Side-chain swaps in a nanobody against a DUF7352 protein

The target was the DUF7352 domain-containing protein of Deinococcus cavernae.

Target sequence: MPHILTEHPLNLDEPTQLRLPSGARVVNITVQHKNGAQTPILVVRSDRQERRSSVPRTFILVTPGQDVPEAAKYLGLLSAPWLHRHVLEVM

Starting nanobody, numbered sequentially along the chain: QVQLQESGGGLVQAGGSLRLSCKASGITYNFKVVTWYRQAPGKERELVALIDYKGFSLTVDSVKGRFTISRDNVQNTVYLEMNNLKPEDTAVYYCNATFEYGGDNYWGQGTQVTVSS

Computed backbone of the complex, before any changes:
């Protein structure tokens, strides 16, 4: 059965809070190049049947010196010419 | 076949130190990211530390200042130096690695760390 893929910009320097369908799964992180800017993008897979049931989820891109709570889930590394950041979900 | 092996776990008294190793074999590429996780019985696996190919490293708040992650690119080995160990550090420690020319990640089998009071 088909799932929905959605793309969500992430804030570079502050946490990003998104309301995502319950059970949504992060399937990719990437960088979108648009209008001369590099935008970190979270790609989320969700079930069409679960779209009415949303929950808040919080994502960060790690900067030097930033504290990271032990409950964080590691999502991956974004590496592009002017962007080198590890992406985490704060649980 | 790529294989990761953790070693260096054991039983230690509170305040003691251990050095864990994560060694890769069966691959000619360098590590891209190596991440240490730990899992205590009945708990979810949790992030502890990571290091990447540019030398950027990070530890979570609960181990900041006590654990240090480092790497030896020649030996394809990553180390987790654990100091001032506490009973709450008791867990199975796992490494996970990705490599510069691959998309897949690989897990080791884990090494037990037990910290007695």
């Amino acid at each position: 059965m088909p799932h929905i893929l959605t793309e969500h910009p992430l804030n570079l320097d502050e946490p990003t809070q998104l309301r995502l369908p319950s059970g949504a799964r992060v399937v990719n992180i990437t960088v979108q190049h648009k209008n001369g800017a590099q935008t970190p993008i979270l790609v989320v897979r969700s079930d069409r049947q679960e779209r009415r049931s949303s929950v808040p989820r919080t994502f960060i891109l790690v900067t030097p010196g930033q504290d990271v709570p032990e409950a964080a889930k590691y999502l991956g590394l974004l590496s592009a010419p002017w962007l080198h950041r590890h992406v985490l979900e704060v649980m | 076949q790529v294989q990761l092996q953790e070693s260096g776990g054991g039983l230690v008294q509170a305040g003691g130190s251990l050095r864990l190793s994560c060694k890769a074999s069966g691959i000619t590429y360098n590590f891209k990211v190596v991440t240490w996780y730990r899992q205590a019985p009945g708990k979810e696996r949790e992030l502890v530390a990571l290091i990447d190919y540019k030398g950027f490293s990070l530890t979570v708040d609960s181990v900041k200042g006590r654990f240090t992650i480092s790497r030896d690119n020649v030996q394809n080995t990553v180390y987790l130096e654990m100091n001032n160990l506490k009973p709450e550090d008791t867990a199975v420690y796992y490494c996970n690695a990705t490599f510069e020319y691959g998309g897949d990640n690989y897990w080791g089998q884990g090494t037990q760390v037990t910290v007695s009071s």

All structures and outcomes described here were computed rather than measured, and real binding may differ.

The first variant changed the binder's Phe56 to Asn in CDR2 and Tyr101 to Gln in CDR3, and was predicted to bind far more weakly than the starting design. Phe56 had rested on target Val62 and His86, whereas Tyr101 had no lasting contact. The variant could not be placed reliably on the target. Loss of the Phe56 ring was a plausible cause, although the swaps were not separated.

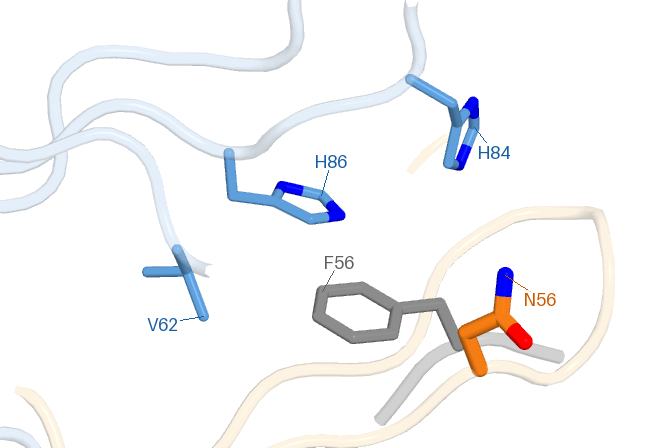
Phe56 to Asn, overlaid on the earlier pose, with the old side chain gray, the new one orange, and target Val62, His84 and His86 blue. Only one of the repeated predictions is pictured each time, with dashes for its possible hydrogen bonds; the description keeps to bonds found in a majority of the models.

Swapping Val33 to Trp in CDR1 seemed to hurt predicted binding severely. The valine had sat against target Tyr74, Leu77 and His86, all on strands, and with tryptophan no dependable binding position emerged. The indole was probably too bulky for this spot.

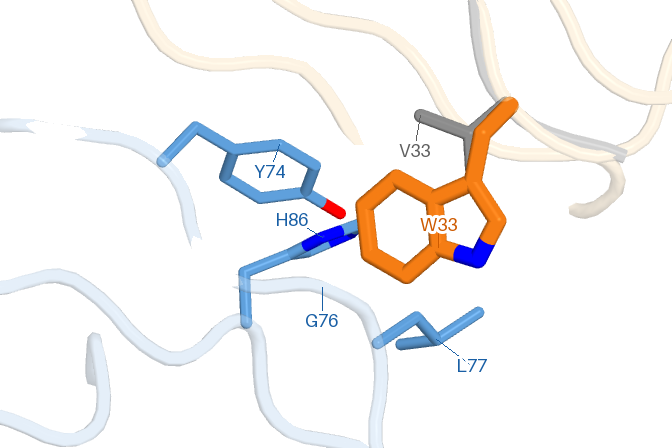
Val33 to Trp, overlaid on the earlier pose beside target Tyr74, Gly76, Leu77 and His86.

With Lys32 to Phe in CDR1 and Tyr101 to Gln in CDR3, predicted binding went up. Lys32 had only grazed target Leu77, whereas phenylalanine packed against it, a natural pairing of nonpolar groups. Gln101 formed a hydrogen bond to the backbone of target Ser79. Binder Asp52 also gained contact with target Leu77, while Val33 lost contact with target His86. Either swap could have supplied the gain, and both were kept in what became the current lead.

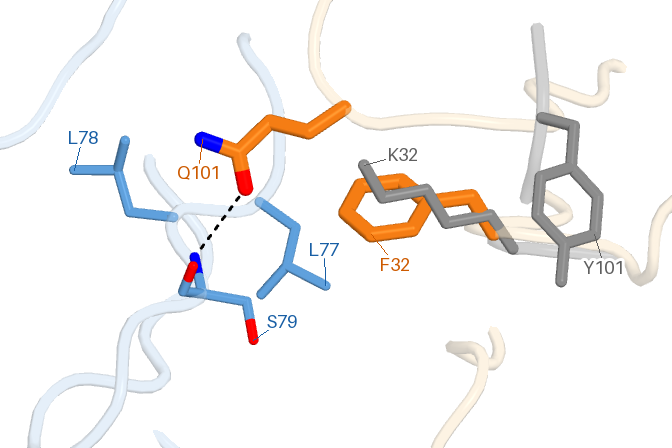
Lys32 to Phe and Tyr101 to Gln, with target Leu77, Leu78 and Ser79.

The variant with Thr35 to Phe in CDR1 was expected to bind worse than the current lead. Threonine had lightly brushed target Tyr74, but phenylalanine lay against target Val90, with the nanobody docked differently. This suggested that the original arrangement could not accommodate the ring.

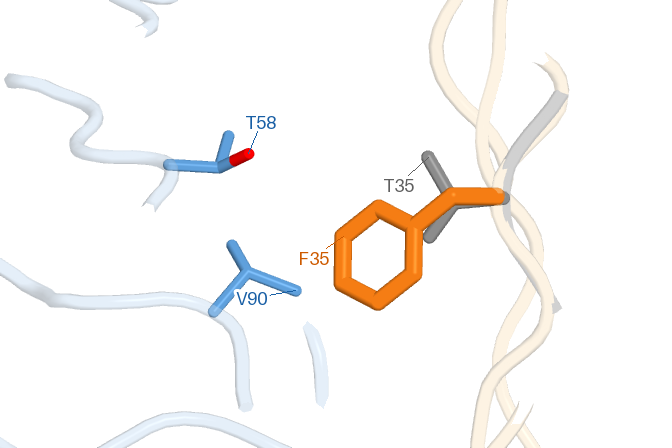
Thr35 to Phe, with the old binder overlaid on the new pose near target Thr58 and Val90.

For Leu58 to Thr in CDR2, the prediction was, in short, much worse. Leucine had packed among target Val62, Pro64, Val68 and His86, and the variant found no convincing fit. A shorter, more polar side chain presumably covered this largely nonpolar patch poorly.

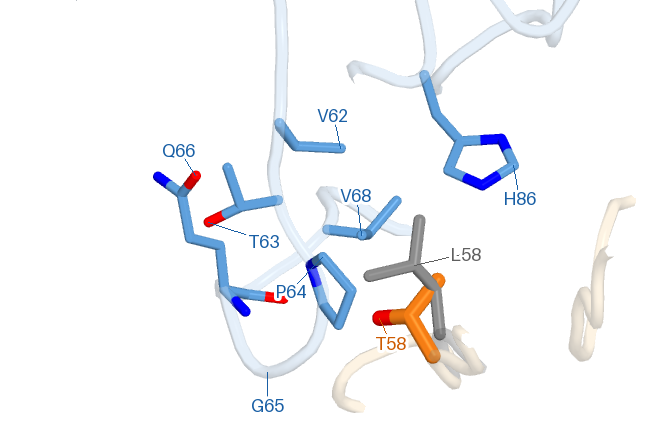
Leu58 to Thr, overlaid on the earlier pose near target Val62, Pro64, Val68 and His86.

Following Val33 to Ser and Phe56 to Gly, the target was expected to be bound far less well than by the current lead. In that lead, Val33 touched target Tyr74 and Leu77, and Phe56 touched target Pro64 and His84. The variant's placement was uncertain. Both swaps removed nonpolar surface, and glycine may also have loosened CDR2.

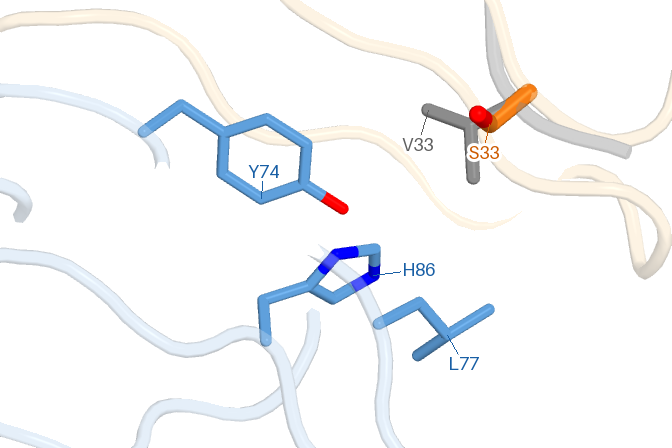
Val33 to Ser, with target Tyr74, Leu77 and His86.

A variant carrying only Val33 to Asn was predicted to bind far more weakly than the current lead. The valine's packing on target Tyr74 and Leu77 gave way to a poorly defined complex. Asparagine is close to valine in size, so this position appeared to depend on nonpolar character or branched shape as well as bulk.

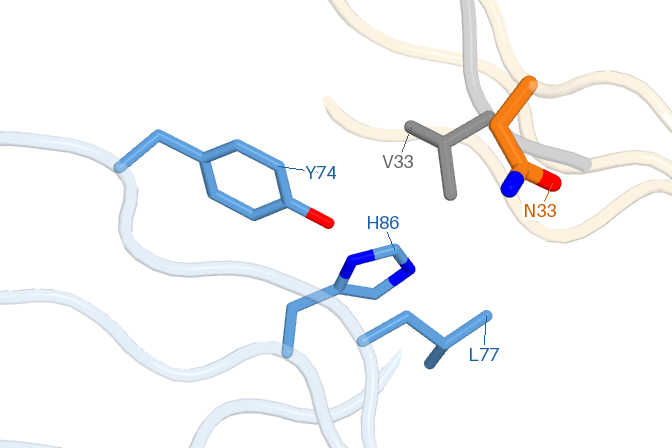
Val33 to Asn, overlaid on the earlier pose beside target Tyr74, Leu77 and His86.

Swapping Thr59 to Phe in CDR2 seemed to help predicted binding. Old and new side chains alike only skimmed target Val68. Nearby, binder Ser62 gained a backbone hydrogen bond to target Glu70, while binder Asp61 lost its backbone-to-backbone bond with target Val68. These contacts did not clearly explain the gain. The variant became the current lead.

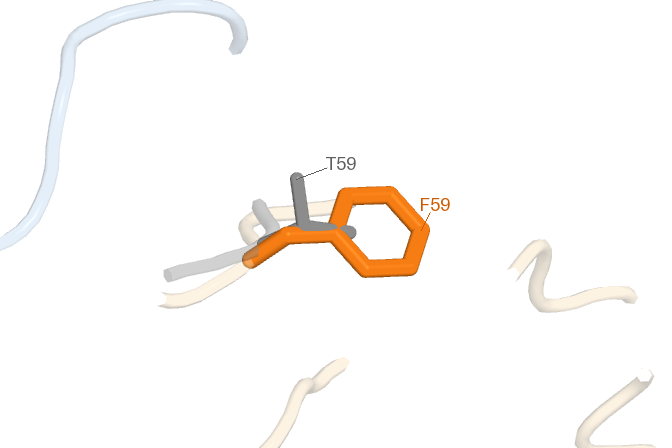
Thr59 to Phe, with no target residue near enough to be drawn.

With Asp52 to Tyr and Tyr53 to His in CDR2, predicted binding fell sharply. Asp52 had hydrogen bonded to target His84 and His86 and touched Leu77. Tyr53 had lain against target Leu77, Ser79 and His84, hydrogen bonding to the serine. No trustworthy complex was obtained for the variant. A compact carboxylate suits a pair of histidines, and tyrosine probably could not stand in for it, but either swap may have done the damage.

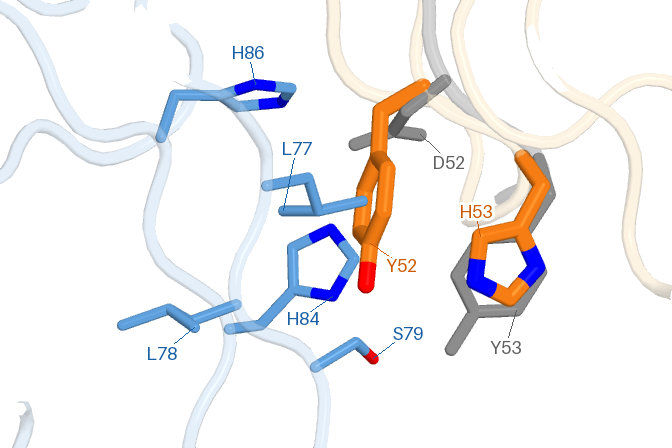
Asp52 to Tyr and Tyr53 to His, overlaid on the earlier pose near target Leu77, Ser79, His84 and His86.

The variant with Leu50 to Phe and Tyr53 to His, both in CDR2, was expected to bind far worse. Phe50 kept the leucine's contacts with target Tyr74 and His86, but His53 lost the hold on target Ser79 and His84 and scarcely reached Leu77. Binder Leu47 also parted from target Tyr74, and Gln101 lost its bond to target Ser79. The shorter reach of histidine was a likely factor, although crowding by Phe50 could not be excluded.

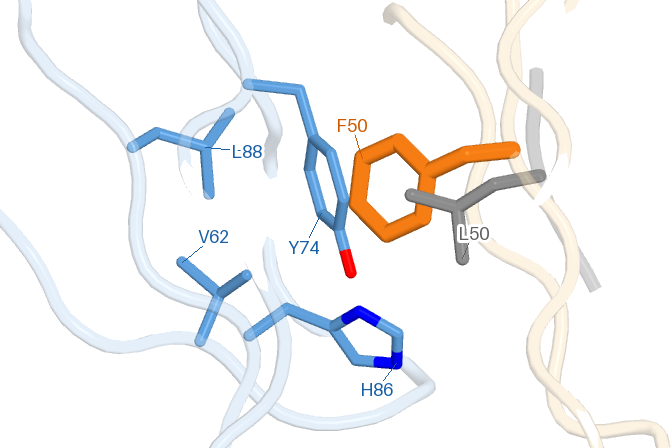
Leu50 to Phe, with target Val62, Tyr74, His86 and Leu88.

When Val33 to Trp was made on the current lead, the computed verdict was much worse. This time tryptophan was placed against target Tyr74 and Gly76, without the valine's contact with target Leu77. The larger ring could reach the surface, but apparently fitted it less well.

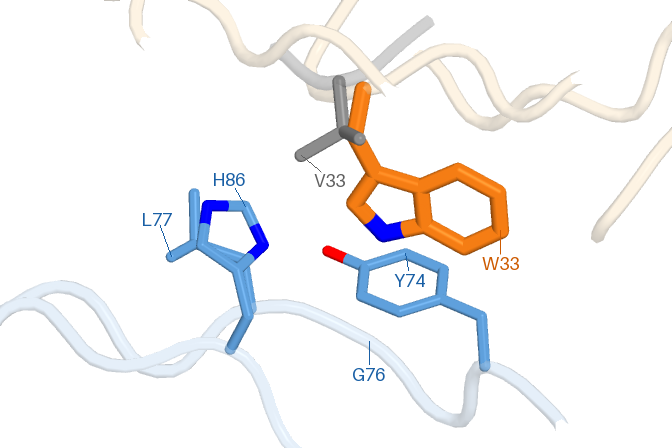
Val33 to Trp, with target Tyr74, Gly76, Leu77 and His86.

After Phe56 to Asn alone, the target was expected to be held far more weakly than by the current lead. The ring had covered target Pro64 and His84, and without it the nanobody had no well-defined position. This swap was thus damaging by itself, probably because a small amide could not replace a broad aromatic face.

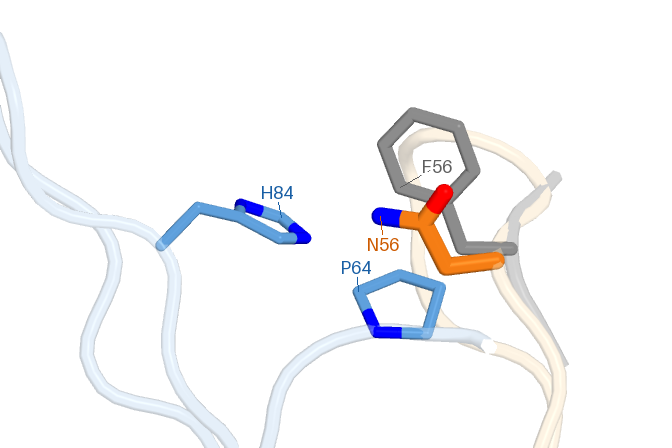
Phe56 to Asn, overlaid on the earlier pose beside target Pro64 and His84.

The next variant combined Lys54 to Asn with Phe59 to Thr in CDR2, and was predicted to bind far more weakly. Lysine had lain along target His84, which the shorter asparagine hardly reached, while position 59 stayed at the fringe of target Val68. Binder Tyr53 lost its packing on target Ser79. At target Glu70, binder Ser62 gained packing, Val60 lost it, and the like-charged Glu46 moved away. Because an earlier helpful swap was also undone, the loss could not be assigned to position 54 alone.

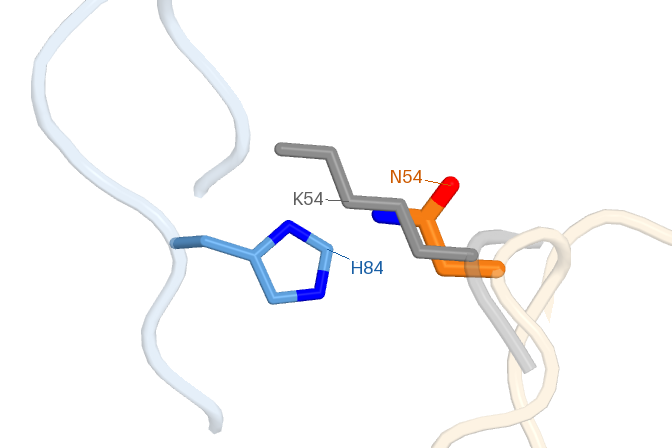
Lys54 to Asn, with target His84.

Swapping Leu50 to Val and Leu58 to Phe in CDR2 seemed to help predicted binding. Val50 kept contact with target Tyr74 but gave up His86. Phe58 retained target Val62, Val68 and His86, left Pro64, and reached Tyr74 and Leu88. Binder Val33, Glu46 and Phe56 gained packing on target His86, Glu70 and Val62, respectively. Tyr53 lost its packing on target Ser79, and Ser62 its backbone bond to target Glu70. The smaller valine may have made room for the ring, and both swaps passed into the current lead.

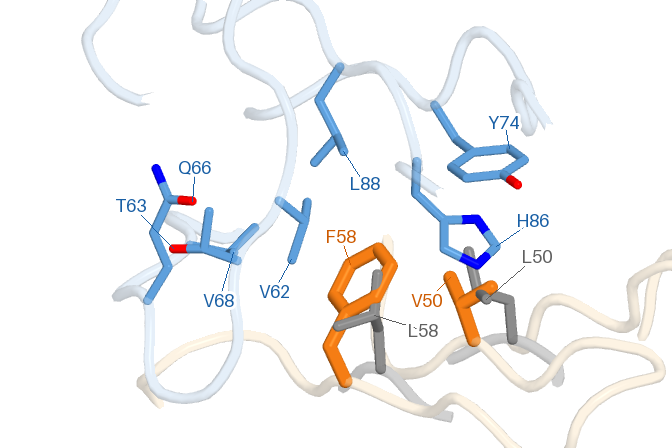
Leu58 to Phe and Leu50 to Val, with target Val62, Val68, Tyr74, His86 and Leu88.

With Tyr29 to Ser and Val33 to Trp in CDR1, predicted binding dropped steeply. Tyr29 had made no consistent contact, whereas Val33 had nestled against target Tyr74, Leu77 and His86. The variant could not be docked with confidence. Given its earlier effects, tryptophan was probably sufficient cause, so little was learned about Ser29.

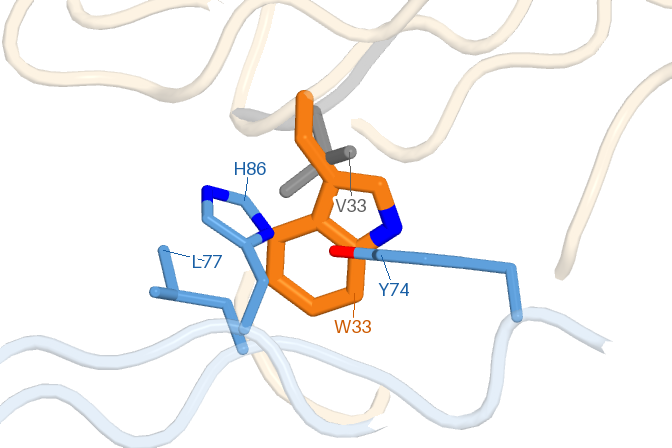
Val33 to Trp, overlaid on the earlier pose near target Tyr74, Leu77 and His86.

The variant pairing Val33 to Trp with Phe56 to Asn was expected to bind far worse. In the current lead, both original residues touched target His86, with Val33 also on target Tyr74 and Leu77, and Phe56 on target Val62 and His84. No reliable arrangement remained. Each swap had been harmful alone, and neither appeared to compensate for the other.

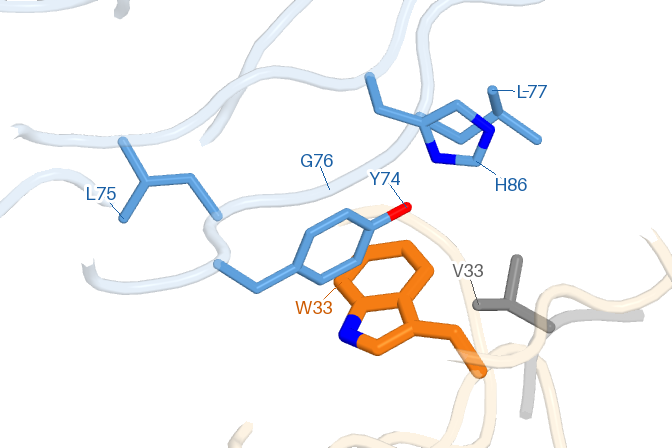
Val33 to Trp, with target Tyr74, Leu75, Gly76, Leu77 and His86.

For Val50 to Leu with Phe58 to His, the prediction was, simply put, much worse. Val50 had touched target Tyr74, and Phe58 had spanned target Val62, Val68, Tyr74, His86 and Leu88. The variant's position was unresolved. Since Leu50 had been present in the earlier leads, suspicion fell on histidine, whose polar ring probably suited this patch poorly.

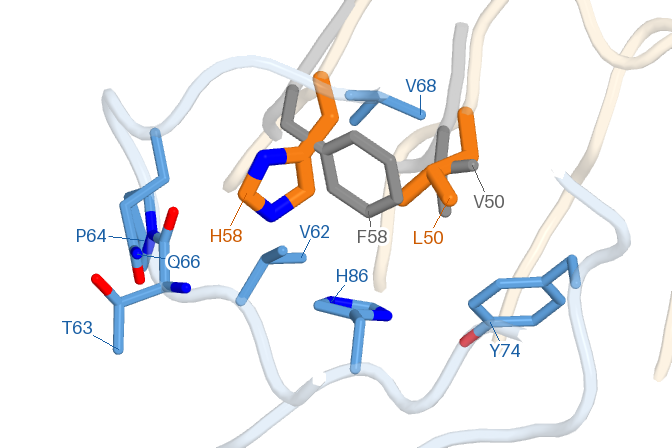
Phe58 to His and Val50 to Leu, with target Val62, Pro64, Val68, Tyr74 and His86.

Following Val33 to Leu and Val50 to Ser, the target was expected to be bound far less well than by the current lead. Both valines had pressed on target Tyr74, with Val33 also meeting target Leu77 and His86, and the variant yielded no credible complex. Leucine may have been too long, or serine too small and polar, but the effects were not separated.

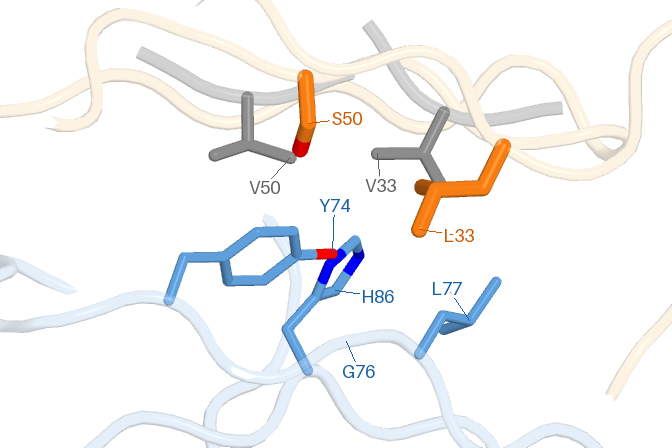
Val33 to Leu and Val50 to Ser, with target Tyr74, Gly76, Leu77 and His86.

The best design overall carried Lys32 to Phe, Leu50 to Val, Leu58 to Phe, Thr59 to Phe and Tyr101 to Gln. It was predicted to bind far better than the starting nanobody, and its interface was modelled with confidence.

Final sequence: QVQLQESGGGLVQAGGSLRLSCKASGITYNFFVVTWYRQAPGKERELVAVIDYKGFSFFVDSVKGRFTISRDNVQNTVYLEMNNLKPEDTAVYYCNATFEQGGDNYWGQGTQVTVSS

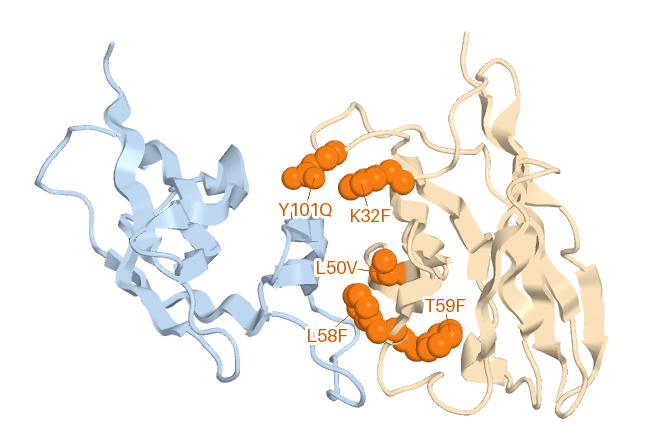
The final complex, with the target pale blue, the binder pale orange, and side chains that differ from the start as orange spheres.

For this target, the predictions favored nonpolar coverage of the strand surface around Tyr74, Leu77 and His86, mainly by CDR1 and CDR2. That meant a compact valine at binder position 33, an aromatic ring at 56, and a large hydrophobic residue at 58, best as phenylalanine paired with Val50. Phe32 and Gln101 were favored as a pair, although only Phe32 kept a steady contact in the final complex. Phe59 helped for unclear reasons.

The favored design also kept its polar contacts: binder Asp52 bonded to target His84 and His86, and Tyr53 to target Ser79, with Lys54 lying against target His84. In the framework, Asp61 bonded to the backbone of target Val68, Ser62 bonded to target Glu70, and Lys64 formed a salt bridge with target Asp67, although these framework positions were never varied. The predictions disfavored tryptophan or asparagine at binder position 33, phenylalanine at 35, and small or polar replacements at 56 and 58. They also disfavored every combination that altered Asp52, Tyr53 or Lys54.